The target is a CdiI immunity protein domain-containing protein from Pseudomonadota.

Target sequence: MSRYDGRPFLRLLDCYVLDAIGHLDDLQRGALEAMEPNLASTFGVDGSWTEIVADQMEFPDSFPAQVRAIWQKNVSLAQDHGTAIDPYEFVLAFVNDNFPDAVV

Starting binder, a nanobody numbered sequentially along its chain: QVQLVETGGGLVQPGGSLRLSCAASGFLISLFHVGWARQVPGKGLEWVSYIDTKGNTGYQDSVKGRFTISRDNAKSTVYLQMNSLKPEDTAVYYCATLSEPSGSIDNFLSWGQGTQVTVSS

Co-folded model of the target and the binder:
Amino acid sequence: MSRYDGRPFLRLLDCYVLDAIGHLDDLQRGALEAMEPNLASTFGVDGSWTEIVADQMEFPDSFPAQVRAIWQKNVSLAQDHGTAIDPYEFVLAFVNDNFPDAVV
Amino acid sequence: QVQLVETGGGLVQPGGSLRLSCAASGFLISLFHVGWARQVPGKGLEWVSYIDTKGNTGYQDSVKGRFTISRDNAKSTVYLQMNSLKPEDTAVYYCATLSEPSGSIDNFLSWGQGTQVTVSS
Repeated sequence: MSRYDGRPFLRLLDCYVLDAIGHLDDLQRGALEAMEPNLASTFGVDGSWTEIVADQMEFPDSFPAQVRAIWQKNVSLAQDHGTAIDPYEFVLAFVNDNFPDAVV
Repeated sequence: QVQLVETGGGLVQPGGSLRLSCAASGFLISLFHVGWARQVPGKGLEWVSYIDTKGNTGYQDSVKGRFTISRDNAKSTVYLQMNSLKPEDTAVYYCATLSEPSGSIDNFLSWGQGTQVTVSS
């Protein structure tokens, strides 16, 4: 079963976190930006796709910086252990741990 | 900088129980193996238990069957449930992130401050 089946907002939330840590690629960004009019209509909120996610989740303006700080600490700790963290693995764990209702 | 905080220590009679908590802040603990170690009075540090990122566990022989390690990633917390406590379990208990999920104290890298457990008749 795909993680996103029946959960279209979960894909946006994962991408939001991936963007916050600086790992959303240009192809993914372009696709999301192209979808912004449809997203605005769906959620009843004008704005970029990141502003729509932040509005729906009630994230403060400081939230992306908070996520990036957590990411940077995890990278640093992994380096101390002689390992690296896959950005996508971080995003999945972050969203699963902090927003379990979005994944149910 | 303190990233792990142990709580739940105290004074308990032999045969009693305590639950230790290891609370992580500022990073995502679910991506790391975590373990408990203890500093027994007059002895060096020794490993007690570990839990890997997938939930697999290991225990030192002297605590096997009495202690249970668990994790709650949504609360950023790892627990050590200690049952049937004995005077020889008296120690300062530390949690730490581990480089490998194995019974080697050399793998314990990023430590908390410790919590005292005293088992006294």

Every structure and every effect on binding described here is predicted by computation, and none has been measured in a laboratory.

## Trial 1: Positions 31 and 32

What happens when the starting binder, the first parent, receives Leu31→Gly/Phe32→Val in its CDR1 loop?

The pair is predicted to destabilize the complex severely. In the parent, Leu31 rests against the target's Ile85, Glu89, Phe90 and Ala93, while Phe32 meets the target's Asn74, Leu77, Ala78 and His81. The variant cannot be placed reliably on the target. Removing so much nonpolar surface is the likely cause, though neither edit is tested alone. The parent is kept.

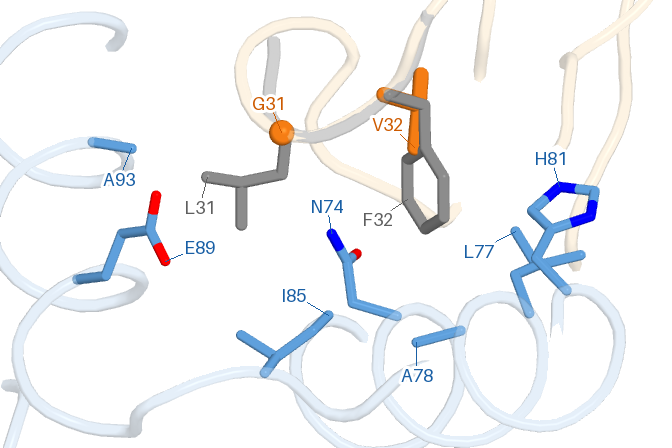
Leu31→Gly/Phe32→Val is laid onto the parent's pose, with old side chains in gray, new ones in orange and target residues, including Leu77, His81 and Ile85, in blue. Throughout, dashed lines are the polar contacts of just the one model drawn; some don't hold up in repeat predictions, and the text doesn't count them.

## Trial 2: Position 102

Does Ser102→Gly, which removes a small polar side chain from the binder's CDR3 loop, make a difference?

The predicted stability of the complex is essentially unchanged. Neither serine nor glycine keeps a lasting contact with the target here, so there appears to be little to lose or gain. The edit is not carried forward.

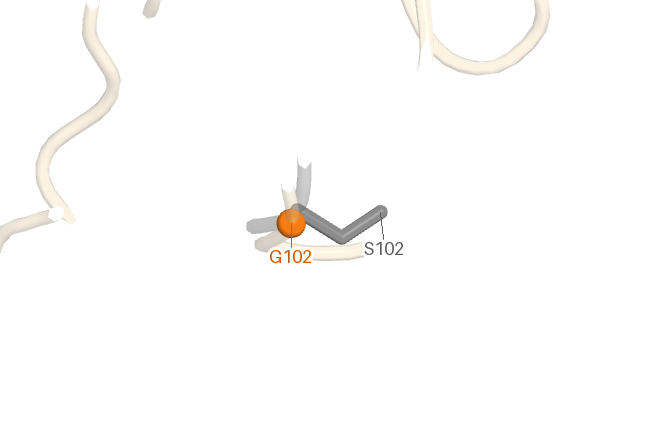
Ser102→Gly is shown with no target residue near enough to draw.

## Trial 3: Positions 98 and 109

How does the complex respond to Leu98→Arg/Leu109→Pro, which replaces two CDR3 leucines?

It is predicted to be about as stable as before. Binder position 98 only grazes the target's His81, whether it holds leucine or arginine. Pro109 gives up the contact that Leu109 makes with that histidine, while the binder's Thr97 gains one with the target's Leu77. The loss and the gain may offset each other, and the parent stays.

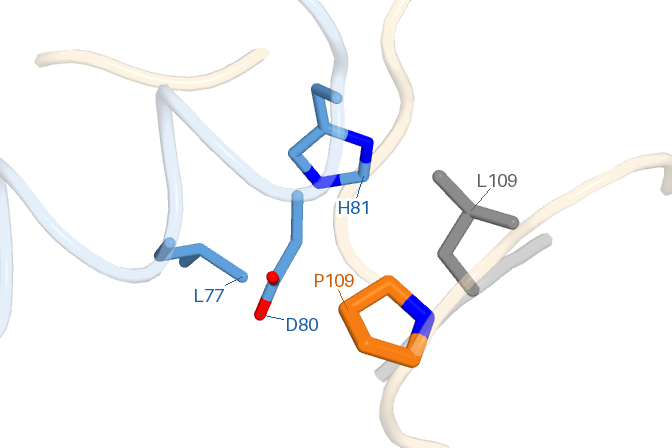
Leu109→Pro is shown near the target's Leu77, Asp80 and His81.

## Trial 4: Position 97

What does Thr97→Pro do at the start of CDR3?

This edit is predicted to destabilize the complex. The binder's Thr97 forms a hydrogen bond with the target's His81, whereas proline hardly reaches that residue. Proline has neither a hydroxyl nor a backbone NH, and its ring restricts the backbone, so the lost bond is a plausible explanation. Threonine is retained.

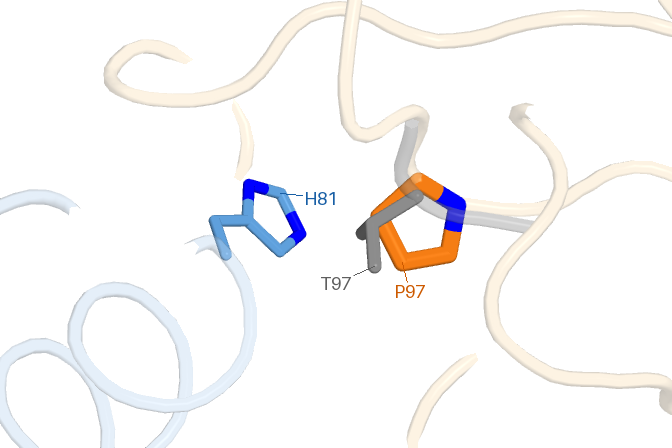
Thr97→Pro appears beside the target's His81.

## Trial 5: Positions 99 and 110

What follows from Ser99→Ala/Ser110→Asp, which replaces two serines in CDR3?

Little change in stability is predicted. The binder's Ser99 lies against the target's His81, and alanine keeps only a trace of that contact. Where Ser110 merely brushes the target's Leu77 and His81, Asp110 hydrogen bonds to His81 but also brings its negative charge near the target's Asp80. Elsewhere, the binder's Phe27 gains contact with the target's Lys73, and the backbone of its Leu98 bonds to His81. Repulsion and lost packing may cancel these gains. Neither edit is kept.

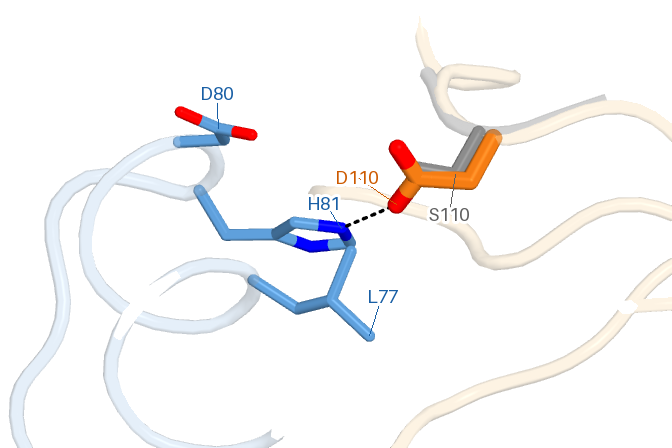
Ser110→Asp is drawn with the target's Leu77, Asp80 and His81.

## Trial 6: Positions 99 and 107

What if Ser99→Gly/Asn107→Gly puts two glycines into CDR3?

Together they are predicted to stabilize the complex, and the variant becomes the parent. Binder position 99 exchanges packing against the target's His81 for a backbone hydrogen bond to it. Gly107 lightly touches His81, where asparagine has no lasting contact, and the binder's Leu109 now reaches the target's Asp80. Glycine permits backbone angles that other residues resist, which may let the loop settle closer.

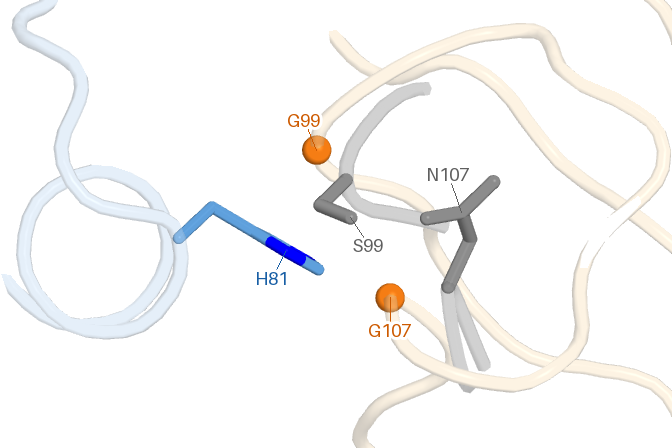
Ser99→Gly/Asn107→Gly is shown with the target's His81.

## Trial 7: Position 28

How does the binder fare with Leu28→Trp, a larger hydrophobic side chain in CDR1?

A large destabilization of the complex is predicted. The binder's Leu28 nestles among the target's Ile70, Phe90, Ala93 and Phe94, and its backbone hydrogen bonds to the target's Asn74. With tryptophan, no dependable bound arrangement emerges. Its rigid double ring is probably too bulky for a site that accommodates leucine, and the edit is dropped.

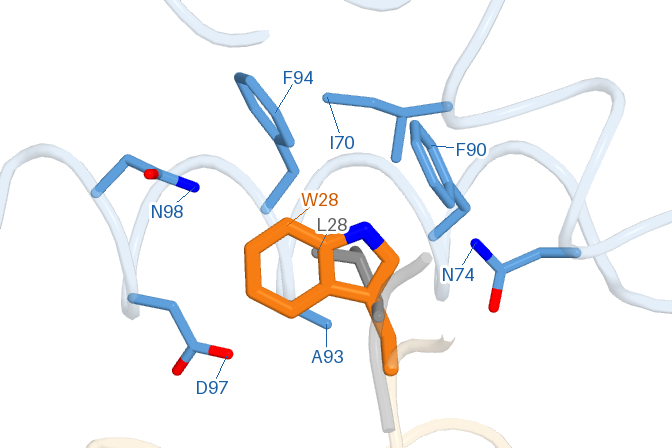
Leu28→Trp appears among target residues including Ile70, Asn74, Phe90, Ala93 and Phe94.

## Trial 8: Position 107

What does Gly107→Asn do, restoring the starting residue while the binder keeps Gly99?

The reversal is predicted to destabilize the complex. Asn107 loses glycine's faint contact with the target's His81. The binder also loses the backbone bond from Gly99 to that histidine and the packing of Leu109 against the target's Asp80. This single edit suggests that Gly107 matters through the shape of the loop, helping other residues reach the target. Glycine stays.

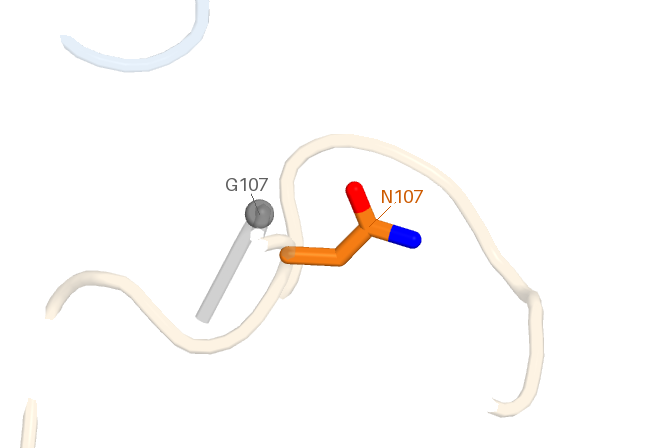
Gly107→Asn is shown with no target residue close enough to include.

## Trial 9: Positions 98 and 107

What comes of Leu98→Tyr/Gly107→Ala, which adds an aromatic ring and a methyl group to CDR3?

These edits are predicted to destabilize the complex greatly, and both are discarded. The binder's Tyr98 skims the target's His81 just as leucine does, and Ala107 loses glycine's marginal contact with it. Such small differences do not explain so large an effect. A need for glycine at 107 would fit, but tyrosine may contribute too.

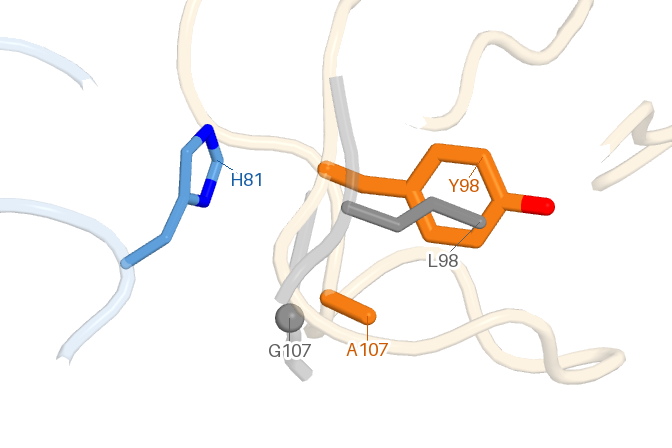
Leu98→Tyr/Gly107→Ala is drawn with the target's His81.

## Trial 10: Positions 98 and 99

How do two neighboring polar side chains, from Leu98→Ser/Gly99→Asn, affect the complex?

They are predicted to destabilize it. Binder position 98 still makes only a glancing contact with the target's His81. Asn99 leans on that histidine but lacks glycine's backbone hydrogen bond, and the binder's Phe32 loses contact with the target's Asn74. The missing bond may matter, although the two edits cannot be separated. The parent is unchanged.

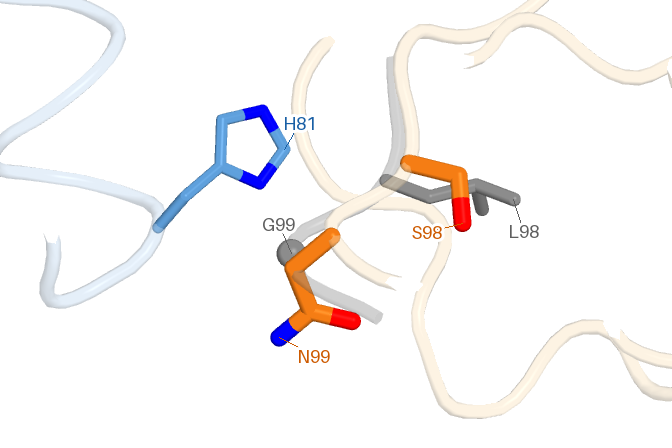
Leu98→Ser/Gly99→Asn appears next to the target's His81.

## Trial 11: Positions 99 and 107

What is the effect of Gly99→Ser/Gly107→Tyr in CDR3?

The prediction is a less stable complex, so the parent remains. The binder's Ser99 packs against the target's His81 in place of the backbone bond, Tyr107 finds no steady partner, and Leu109 parts from the target's Asp80. The same bond and packing disappear in trial 8, so replacing Gly107 could be enough to account for this result.

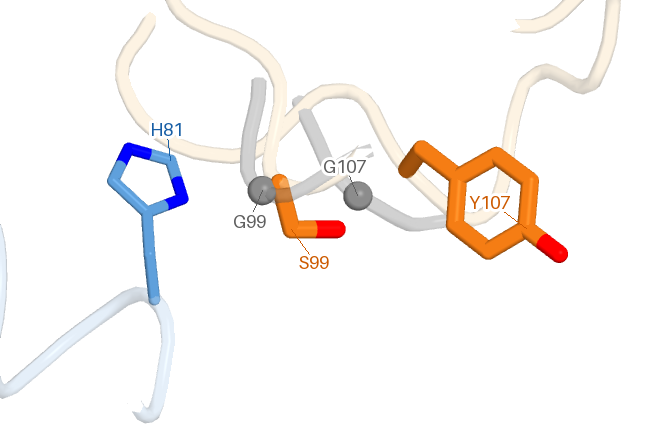
Gly99→Ser/Gly107→Tyr is shown alongside the target's His81.

## Trial 12: Positions 26 and 27

Back in CDR1, what does Gly26→Phe/Phe27→Tyr bring?

It is predicted to destabilize the complex sharply. The parent's Gly26 just brushes the target's Ile70 and Lys73, and its Phe27 rests on the target's Leu77. The variant has no trustworthy placement, so its contacts are unknown. A ring at 26 might crowd the target or distort the loop, and the hydroxyl added at 27 might also fit poorly. Neither edit goes forward.

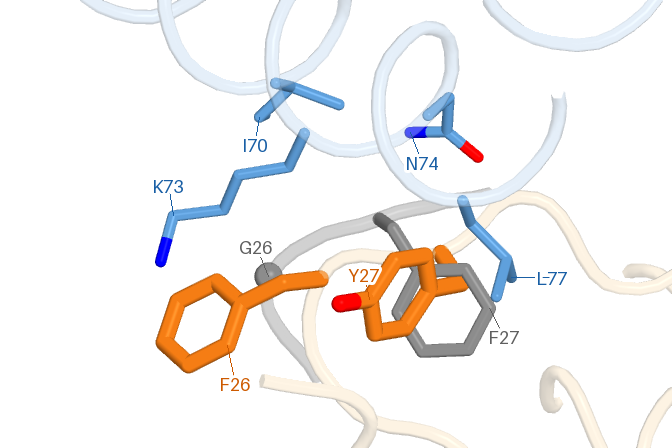
Gly26→Phe/Phe27→Tyr is drawn with the target's Ile70, Lys73, Asn74 and Leu77.

## Trial 13: Position 110

What happens when Ser110→Met gives CDR3 a long, nonpolar side chain?

The edit is predicted to destabilize the complex strongly and is set aside. Methionine does pack against the target's Leu77, which serine scarcely reaches. However, the binder's Gly99 loses its backbone bond to the target's His81, and its Leu109 loses contact with the target's Asp80. The longer side chain may gain its own contact at the cost of displacing the rest of the loop.

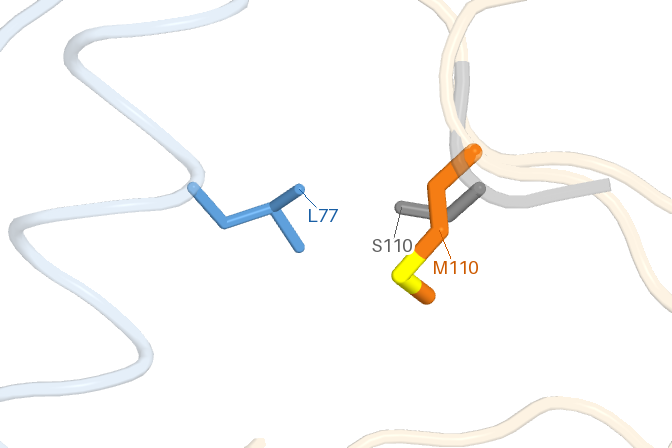
Ser110→Met appears beside the target's Leu77.

## Trial 14: Positions 31 and 32

How does Leu31→Gln/Phe32→Leu in CDR1 compare with the parent?

Destabilization of the complex is predicted. The binder's Leu31 touches the target's Ile85, Phe90 and Ala93, but glutamine keeps only Phe90. Leu32 holds on to the target's Leu77 while giving up Asn74, Ala78 and His81. The binder's Leu28 also trades the target's Ile70 for Asp97. A polar amide probably suits the nonpolar patch at position 31 poorly, though either edit could be responsible. The parent is kept.

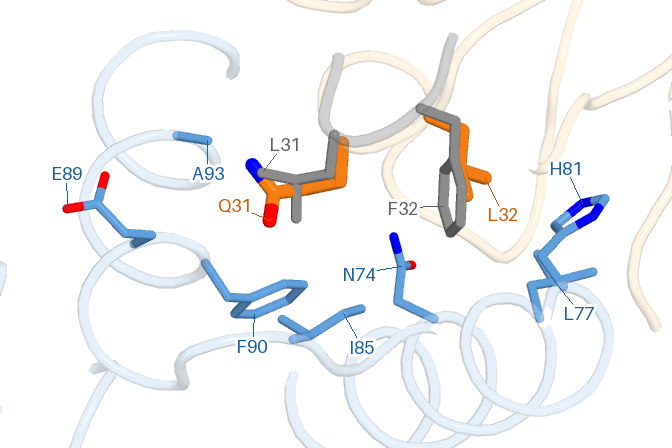
Leu31→Gln/Phe32→Leu is shown with target residues including Leu77, His81, Ile85, Phe90 and Ala93.

## Trial 15: Position 109

Does it matter if Leu109→Ile moves the branch point of this CDR3 side chain?

The edit is predicted to leave stability about where it is. Both residues lie against the target's Asp80 and His81, and their matching size and nonpolar character seem to serve equally well. The binder keeps leucine.

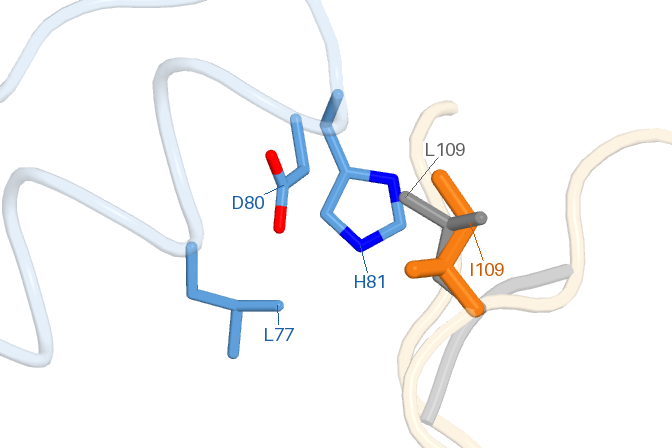
Leu109→Ile is drawn near the target's Leu77, Asp80 and His81.

## Trial 16: Position 99

What does Gly99→Thr do by placing a branched, hydroxyl-bearing side chain in CDR3?

Threonine is predicted to stabilize the complex, making this variant the new parent. It preserves glycine's backbone hydrogen bond to the target's His81 and adds both side-chain hydrogen bonding and packing there. Its hydroxyl and methyl groups plausibly suit a histidine ring, which offers polar nitrogens as well as a flat face. Serine, alanine and asparagine lack the backbone bond in earlier variants, though those designs also differ elsewhere.

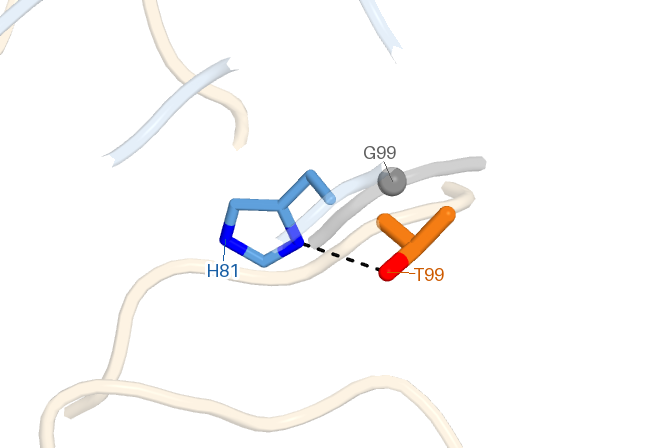
Gly99→Thr appears with the target's His81.

## Trial 17: Positions 32 and 110

What results from editing CDR1 and CDR3 together with Phe32→Leu/Ser110→Asn?

The combination is predicted to stabilize the complex, and both edits pass into the parent. Of phenylalanine's contacts with the target's Asn74, Leu77, Ala78 and His81, Leu32 retains only Leu77. Asn110 packs against that same leucine, which serine only grazes, while the binder's Thr97 shifts its packing from Leu77 to His81. The loops may share this surface better, but neither edit can be credited alone. Since Leu32 is tolerated here, Gln31 becomes the likelier cause of the loss in trial 14.

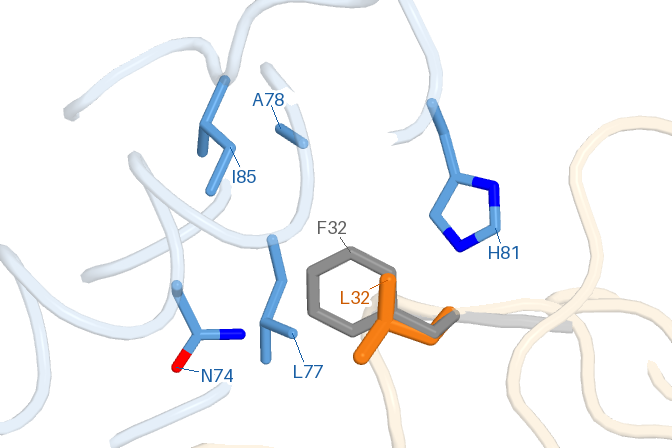
Phe32→Leu is shown with the target's Asn74, Leu77, Ala78, His81 and Ile85.

## Trial 18: Position 109

How does Leu109→Ile behave now that the parent carries Leu32, Thr99 and Asn110?

No appreciable change in the stability of the complex is predicted. Isoleucine stays against the target's His81 but loses leucine's contact with the target's Asp80, suggesting that this contact alone contributes little here. The edit is not adopted.

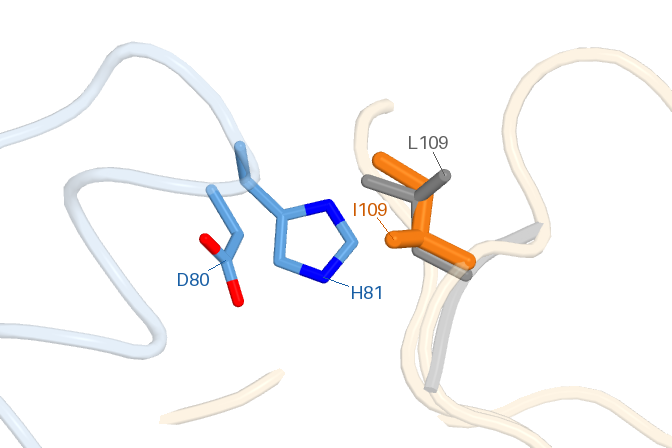
Leu109→Ile appears near the target's Asp80 and His81.

## The resulting design

Which design comes out best overall?

It is the variant from trial 17, which differs from the starting binder by Phe32→Leu/Ser99→Thr/Asn107→Gly/Ser110→Asn. Together these edits are predicted to stabilize the complex greatly, and the interface is modelled with confidence.

Final sequence: QVQLVETGGGLVQPGGSLRLSCAASGFLISLLHVGWARQVPGKGLEWVSYIDTKGNTGYQDSVKGRFTISRDNAKSTVYLQMNSLKPEDTAVYYCATLTEPSGSIDGFLNWGQGTQVTVSS

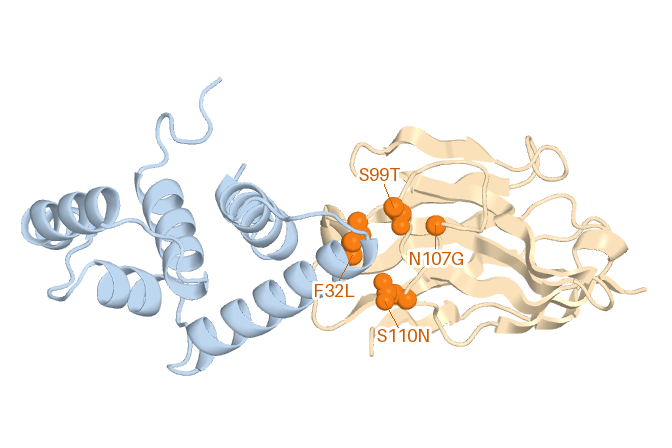
The whole final complex is shown with the target in pale blue, the binder in pale orange and the side chains that differ from the start as orange spheres.

What does this target want from a binder?

The predictions favor a CDR1 that covers the target's helical, largely nonpolar surface with medium-sized hydrophobic side chains. The binder's Leu28 sits among the target's Ile70, Phe90, Ala93 and Phe94 and bonds through its backbone to Asn74, while its Leu31 covers the target's Glu89, Phe90 and Ala93. Binder residues Phe27, Leu32 and Asn110 gather around the target's Leu77. Hydrogen bonds also run from the binder's Ser30 to the target's Asp97 and from the backbone of its Gln1 to the target's Lys73, though no trial tests them.

In CDR3, the predictions favor small hydrogen-bonding side chains around the target's His81, with threonine at binder positions 97 and 99. Glycine at 107 appears to let the loop take the shape it needs, and either leucine or isoleucine serves at 109.

They disfavor tryptophan at binder position 28, proline at 97, methionine at 110 and the replacement of Gly107. On the less direct evidence of paired edits, they also argue against shrinking 31 and 32 together, making 31 polar, or enlarging 26 and 27 together.